Designing an antibody Fv against the UPF0235 protein DEA31_01000

The target is the UPF0235 protein DEA31_01000 from Alphaproteobacteria: MNDSKRTFNVRVIPRARQNRVEIAPDGMLRVHTTAAPADGAANAAVIKMLAAHFDVPKTSIQIVRGASARDKVIQF

The starting Fv, with each chain numbered sequentially: VH: QVQLQQSGPRLVRPSQTLSLTCAISGDSITSNNVAWSWIRQSPSRGLEWLGRTYVSIKPKNYYAVSVKSRITVNPDTSRNQFTLQLNSVTPEDTALYYCARFGVDPENFEKSAYWGQGTLVTVSS VL: QSALTQPASVSGSPGQSITISCTGTSSNIGGYDDVSWYQQHPDKAPKVLLYDVSKRPSGVSSRFSGSKSGNTASLTISGLQAEDQADYHCSSRDGDDALVFGGGTKLTVL

Computed backbone of the complex, before any changes:
């Protein structure tokens, strides 16, 4: 199997004033969401925001680690 | 092994543009979760972050408020390097300039920092 | 001046423990856990000792530990050794986009 997908570390910041993606001084992608913190429920919002940020289809983005944690590993 | 090699002039006259280059080996400037940064150090102000660039699918730059009207950080993917340009320098810009790689390991979220060797730039007439 | 305040110098004898403080505001240390500590020997670039307040990268001795309370972060070095003699810098995220540093602390061993 060819595993050439890109891998990114992402930190989710819930209950933010606005939705946005930032790249922190340490290289971490931070996803600010207005959504309340919730297991799994916020993941669809995070995927949507990352898809817009990277200009890729939402269906290409997978959370491969940390689905219920603030620190997630994203692959597409 | 990641290494950052700096180059550029060591003496710059007031009002001129300070330009420095940071060449990267052992990593790609396009690496995910990596900030390519410029930091300077002086006796009076210690370490001071100047700016960073991210080079990925959607490049983005961030600059310190104190210099944002004068600074540009430019990645060059074809040469695997990034540059600092600081316009309209004064003697207060005299410092030891570092480029740095700040990164996050995709497997364990471990943060790392690799620094260039430093370039002492004197701004003097 | 520096955004984060550190003591200019500290000293200790081999085998002792020392603590270096780093005080900021709610816009940096008080509001974020993106706090790091760097060791810098003379004529060398800084080297990361701790990140995210208290986490050690691989290869960094467990003699280095970190904590924070309110607006103040602390680096503790236990079992002081001669090679610990260096400058120590703290850093923190400041607001959404910035990185700020302390003024540095010179540690003298014995």
């Amino acid at each position: 199997m060819n595993d050439s997908k890109r891998t990114f570390n992402v930190r989710v910041i819930p209950r933010a004033r606005q939705n946005r993606v930032e790249i922190a001084p340490d290289g971490m992608l931070r996803v600010h969401t207005t959504a309340a913190p919730a297991d799994g429920a916020a993941n669809a919002a995070v995927i949507k925001m990352l898809a817009a940020h990277f200009d890729v289809p939402k269906t290409s983005i997978q959370i491969v680690r940390g689905a219920s944690a603030r620190d997630k590993v994203i692959q597409f | 092994q990641v290494q950052l090699q700096q180059s550029g002039p060591r003496l710059v006259r007031p009002s001129q543009t300070l330009s420095l280059t940071c060449a990267i080996s052992g990593d790609s400037i396009t690496s995910n979760n990596v900030a390519w940064s410029w930091i300077r150090q002086s006796p009076s102000r210690g370490l001071e972050w100047l700016g960073r660039t991210y080079v990925s699918i959607k490049p983005k730059n961030y600059y310190a408020v104190s210099v944002k009207s004068r600074i540009t950080v430019n990645p060059d993917t074809s040469r695997n390097q990034f540059t600092l340009q600081l316009n309209s320098v004064t003697p207060e810009d005299t410092a030891l300039y570092y480029c740095a790689r700040f990164g996050v390991d995709p497997e364990n979220f471990e943060k790392s920092a690799y620094w260039g060797q430093g370039t002492l730039v004197t701004v003097s007439s | 001046q520096s955004a984060l305040t550190q003591p200019a110098s500290v000293s200790g004898s081999p085998g002792q423990s020392i603590t270096i403080s780093c005080t900021g505001t709610s816009s940096n240390i008080g509001g974020y856990d993106d706090v790091s500590w760097y060791q810098q020997h003379p004529d060398k670039a800084p080297k990361v000792l701790l990140y995210d307040v208290s986490k050690r990268p691989s290869g960094v001795s467990s003699r280095f530990s970190g904590s924070k309370s309110g607006n103040t972060a602390s680096l503790t070095i236990s079992g002081l050794q001669a090679e610990d003699q260096a400058d120590y810098h703290c850093s923190s995220r400041d607001g959404d986009d910035a990185l700020v540093f302390g003024g540095g602390t010179k540690l003298t061993v014995l």

All structures and binding outcomes here are computational predictions, and none has been measured.

What happens to affinity when heavy-chain N33L is introduced into the binder? Predicted affinity falls relative to the starting design, which remains our reference, the best design so far. In CDR-H1, the asparagine rests against target F8 and N9 and hydrogen-bonds to the backbone of N9 and G27. Leucine reaches target F8, I23 and L29, but its side chain cannot form hydrogen bonds, and the greasy contact apparently does not compensate.

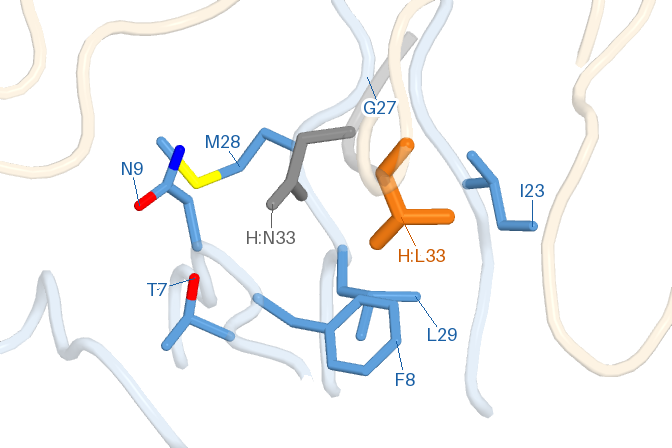
Heavy-chain N33L, with the old side chain in gray, the new one in orange, and target residues including F8, N9, I23 and L29 in blue. Throughout, dashed lines are the polar contacts of just the one model drawn; the text goes by what most predictions agree on, which may be fewer bonds.

Would the heavy-chain N33F mutant be a stronger or a weaker candidate? Weaker, the prediction says. The ring lies against target T7, F8 and N9, yet the asparagine's backbone hydrogen bonds are again missing, suggesting that a small polar group suits this spot.

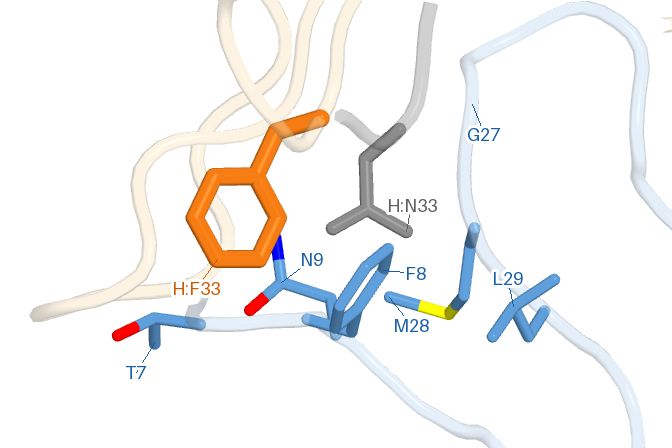
Heavy-chain N33F beside target T7, F8 and N9.

Does heavy-chain E107R strengthen the binder's hold? No, predicted binding stays roughly where it was. This CDR-H3 residue hydrogen-bonds to target R65 through its own backbone, and arginine does the same, which probably explains why reversing the charge matters so little. The reference keeps glutamate.

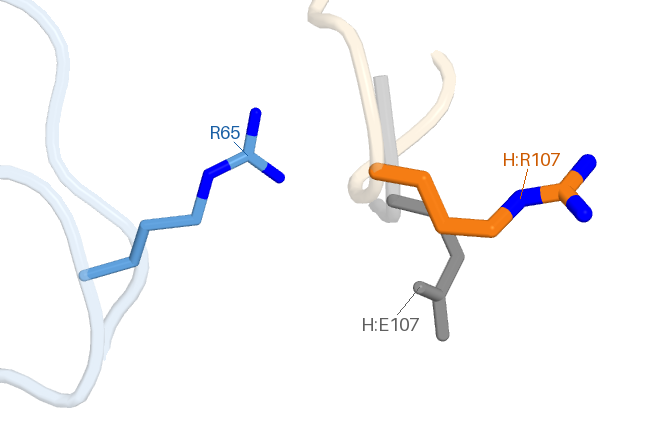
Heavy-chain E107R with target R65.

How does affinity respond to heavy-chain F102Y? It is predicted to hold steady, and the change is set aside. Either ring at this CDR-H3 position sits against target D26, and the added hydroxyl finds no new partner.

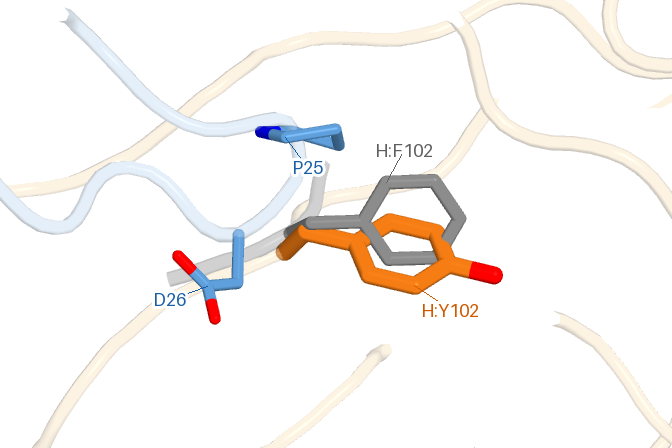
Heavy-chain F102Y near target P25 and D26.

Is heavy-chain N33W a stronger or a weaker candidate? Weaker, by the computation. Tryptophan retains only the contact with target F8, and heavy-chain I57 loses touch with target F54. Like leucine and phenylalanine, it adds bulk while giving up the amide's hydrogen bonds, so asparagine stays.

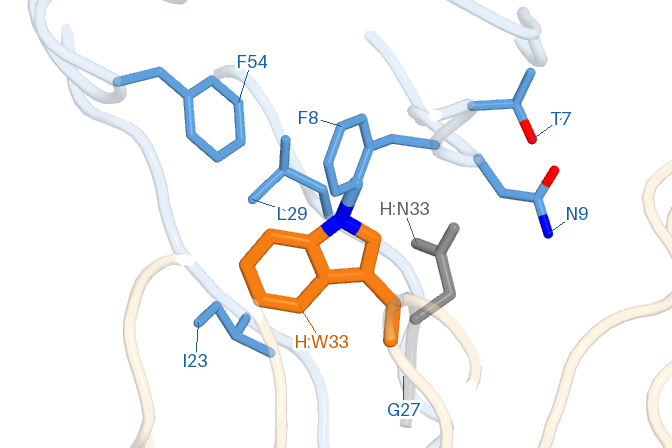
Heavy-chain N33W among target F8, N9, G27 and F54.

Does heavy-chain F109L tighten the grip? No, modelled binding is about the same. The CDR-H3 phenylalanine touches target N9, M28, D71, K72 and V73, whereas leucine keeps only N9. Elsewhere, heavy-chain K60 meets target I23 and light-chain D97 forms a salt bridge with target R20. These gains may offset the loss, or the ring may contribute less than it appears to. The reference is unchanged.

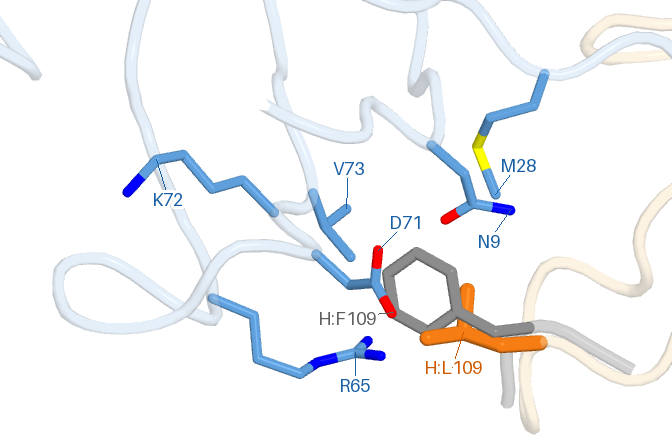
Heavy-chain F109L with target N9, M28, D71, K72 and V73.

What does heavy-chain A35V do to affinity? Predicted affinity rises, and this mutant becomes the reference. The CDR-H1 alanine only grazes target A24, P25 and G27, while valine settles against P25 and G27. Its extra methyl groups plausibly improve the fit to that target loop in this design.

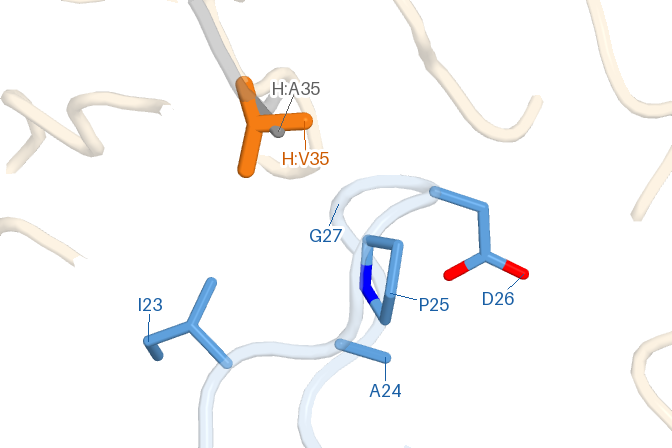
Heavy-chain A35V beside target A24, P25 and G27.

Would heavy-chain P106S make a stronger or a weaker binder? Neither, as the two are predicted to be equivalent. Proline in CDR-H3 leans on target T7, and serine trades that contact for a hydrogen bond from its backbone to target R65. The exchange seems even, and proline stays.

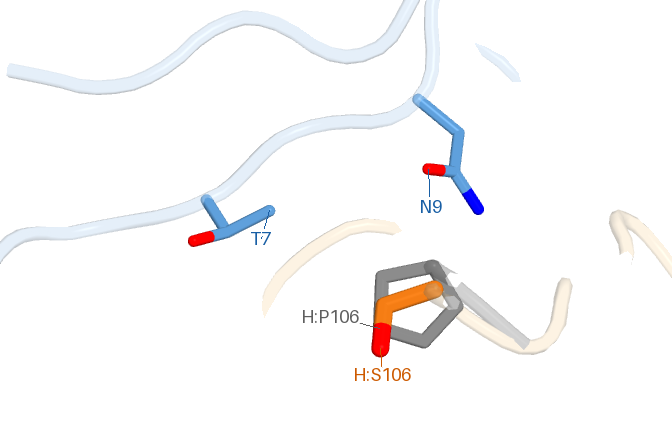
Heavy-chain P106S near target T7 and N9.

Does heavy-chain V35I strengthen the hold? No, computed binding gets weaker, so valine is retained. Isoleucine touches target P25 and D26 instead of P25 and G27. The longer branch may fit awkwardly against the loop, and a new hydrogen bond from heavy-chain K58 to the backbone of target H53 does not rescue it.

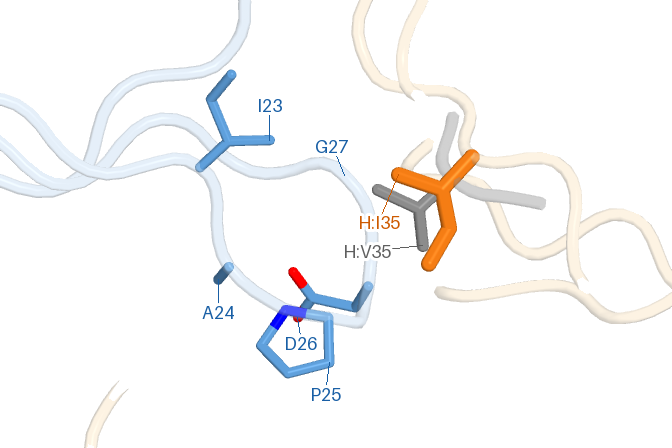
Heavy-chain V35I beside target P25, D26 and G27.

What happens to affinity with heavy-chain D105S+P106Y? It is predicted to rise, and both changes join the reference. Serine preserves the aspartate's main-chain hydrogen bond to target N9. Tyrosine covers target N9 as well as T7, and its backbone bonds to target R65. Meanwhile, heavy-chain K58 bonds to the backbone of target H53, and heavy-chain V104 stops pressing on target N9. Broader coverage of the strand is a plausible cause, but so is removing a charge, and neither change can take the credit alone.

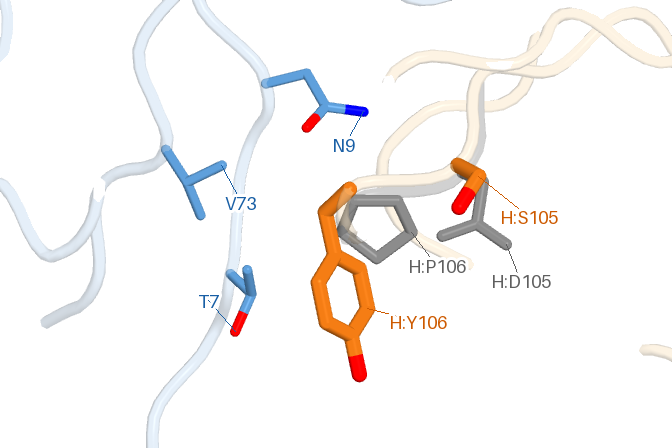
Heavy-chain D105S+P106Y with target T7, N9 and V73.

Would heavy-chain N33W+V35R be a stronger or a weaker candidate? Far weaker in the prediction, and the pair is dropped. No reliable binding arrangement emerges, so there are no new contacts to inspect. Tryptophan was already unfavorable alone, and a long, charged arginine may crowd target P25 and G27 where valine sat, but we cannot apportion the damage.

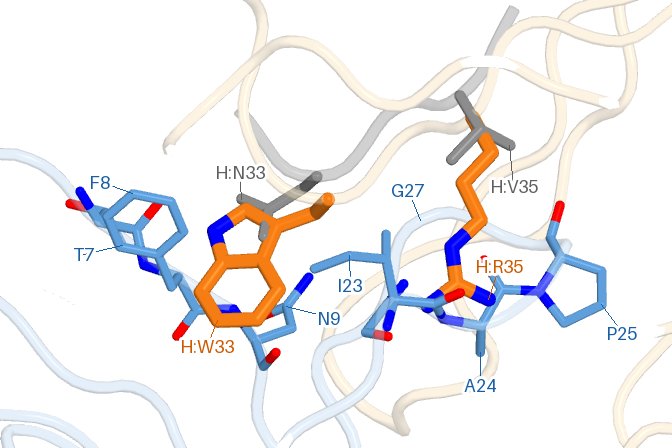
Heavy-chain N33W+V35R laid onto the reference pose, near target F8, N9, P25 and G27.

Does the reversion heavy-chain V35A strengthen binding? No, predicted binding hardly moves, and the reference keeps valine. Alanine merely brushes the target from A24 to G27, while heavy-chain N33 and K58 lose hydrogen bonds to the backbone of target T7 and H53, respectively. The contacts do not explain why this costs so little. Valine's earlier advantage seems to depend on the surrounding sequence.

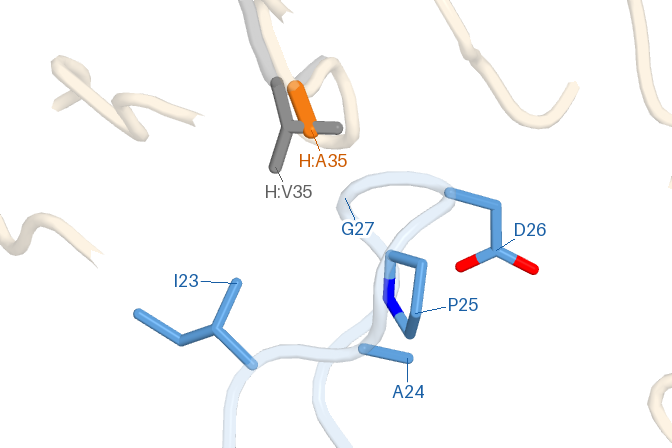
Heavy-chain V35A beside target A24, P25, D26 and G27.

Where does affinity go with light-chain D34N+A98V? Predicted affinity falls steeply, with no dependable placement on the target, and neither change is kept. In the reference, light-chain D34 in CDR-L1 forms salt bridges with target R11 and R30, which neutral asparagine cannot reproduce. Light-chain A98 in CDR-L3 just skims target P25, where valine might crowd the loop. Either change, or both, could be responsible.

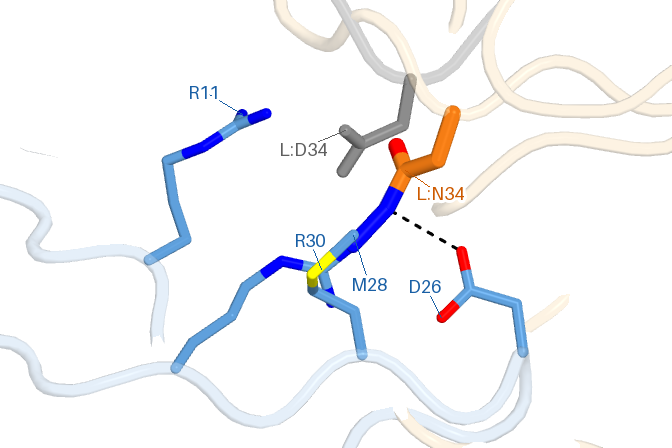
Light-chain D34N with target R11, D26 and R30.

Would light-chain R93F bind more strongly or more weakly? More strongly, according to the model, and it becomes the reference. The CDR-L3 arginine forms a salt bridge with target E22 but sits near the like charges of target R20 and R30. Phenylalanine instead lies against target A24, P25 and D26, so relief of repulsion and better packing probably both help. Heavy-chain K60 and Y62 now engage target E22, and heavy-chain Y106 reaches target F8. Heavy-chain N33, however, loses its contact with target F8 and its bonds to the target backbone.

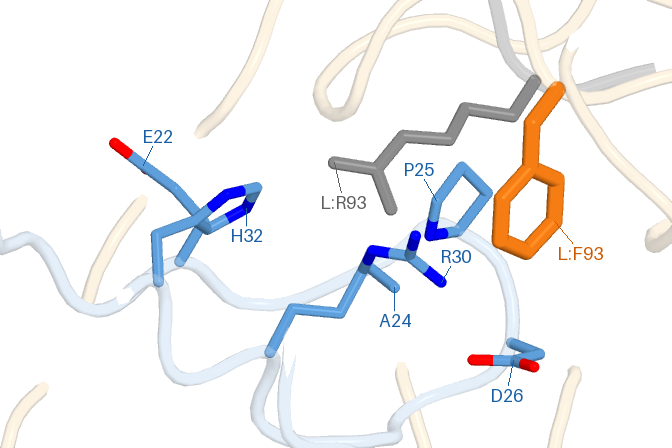
Light-chain R93F among target E22, A24, P25, D26 and R30.

Does heavy-chain N33T improve the hold? No, binding is predicted to be far weaker, and the complex can no longer be modelled with confidence. The asparagine, which stays, has only glancing contact with target N9, D26 and G27 in this reference, so its contacts do not explain such a loss. It may help shape CDR-H1 in a way that branched threonine cannot.

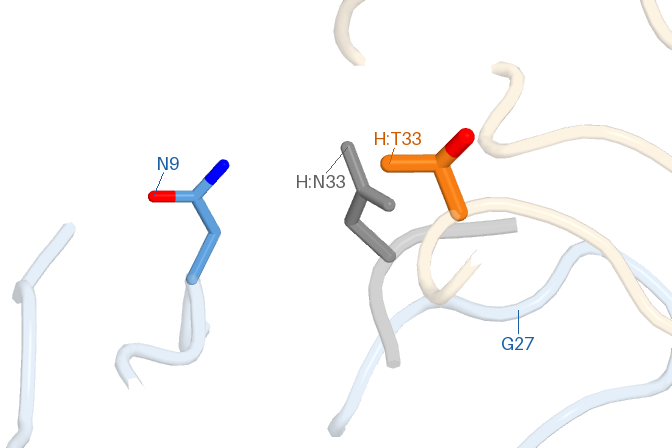
Heavy-chain N33T near target N9 and G27.

What becomes of affinity with light-chain D34Y? Computed affinity falls, and aspartate stays. Tyrosine offers a hydrogen bond to target R11 in place of salt bridges to R11 and R30. Heavy-chain N33 regains its earlier contacts, but heavy-chain K60 and Y62 let go of target E22, and heavy-chain Y106 leaves target F8. A negative charge seems the better match for these arginines.

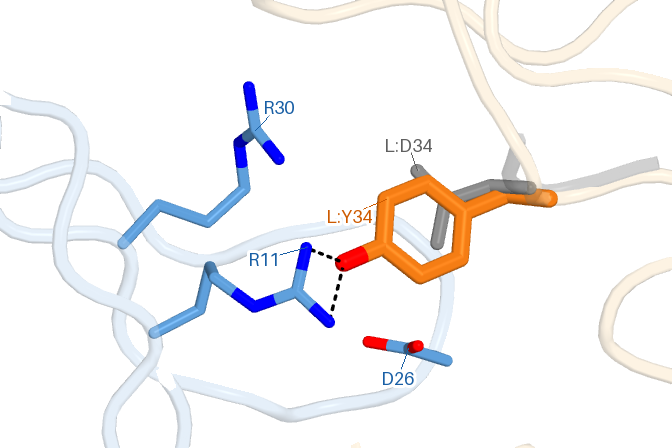
Light-chain D34Y with target R11, D26 and R30.

The best design overall carries heavy-chain A35V+D105S+P106Y and light-chain R93F. It is predicted to bind far better than the starting Fv, with a confidently modelled interface.

Its sequence is: VH: QVQLQQSGPRLVRPSQTLSLTCAISGDSITSNNVVWSWIRQSPSRGLEWLGRTYVSIKPKNYYAVSVKSRITVNPDTSRNQFTLQLNSVTPEDTALYYCARFGVSYENFEKSAYWGQGTLVTVSS VL: QSALTQPASVSGSPGQSITISCTGTSSNIGGYDDVSWYQQHPDKAPKVLLYDVSKRPSGVSSRFSGSKSGNTASLTISGLQAEDQADYHCSSFDGDDALVFGGGTKLTVL

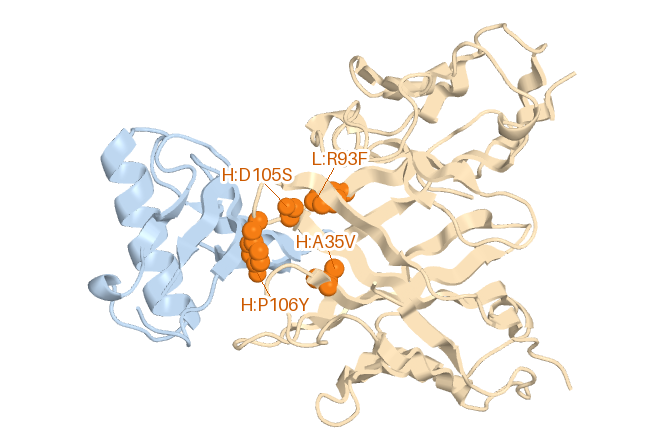
The final complex, with the target in pale blue, the binder in pale orange and the side chains that differ from the start as orange spheres.

What, then, does this target want from a binder? Along the target strand from T7 to N9, the predictions favor hydrogen bonds involving backbone, supplied by heavy-chain N32 and residues 104 to 106, with serine and aromatic tyrosine favored as a pair at 105 and 106. Around target P25, they favor nonpolar side chains of suitable size: phenylalanine at light-chain 93 and something small at heavy-chain 35, where valine matches or beats alanine. Heavy-chain I57 adds hydrophobic contact with target F8, F54 and F76, though no mutant tests its importance.

The predictions also favor matched charges, especially aspartate at light-chain 34 facing target R11 and R30. In the model, light-chain D96 likewise pairs with target R20 and R30, and heavy-chain K60 and K111 with target E22 and D26, respectively. Heavy-chain 102, 107 and 109 tolerate the changes tried. What the predictions discourage is arginine at light-chain 93, loss of the acid at light-chain 34, going larger than valine at heavy-chain 35, and replacing heavy-chain N33, even when it seems to touch very little.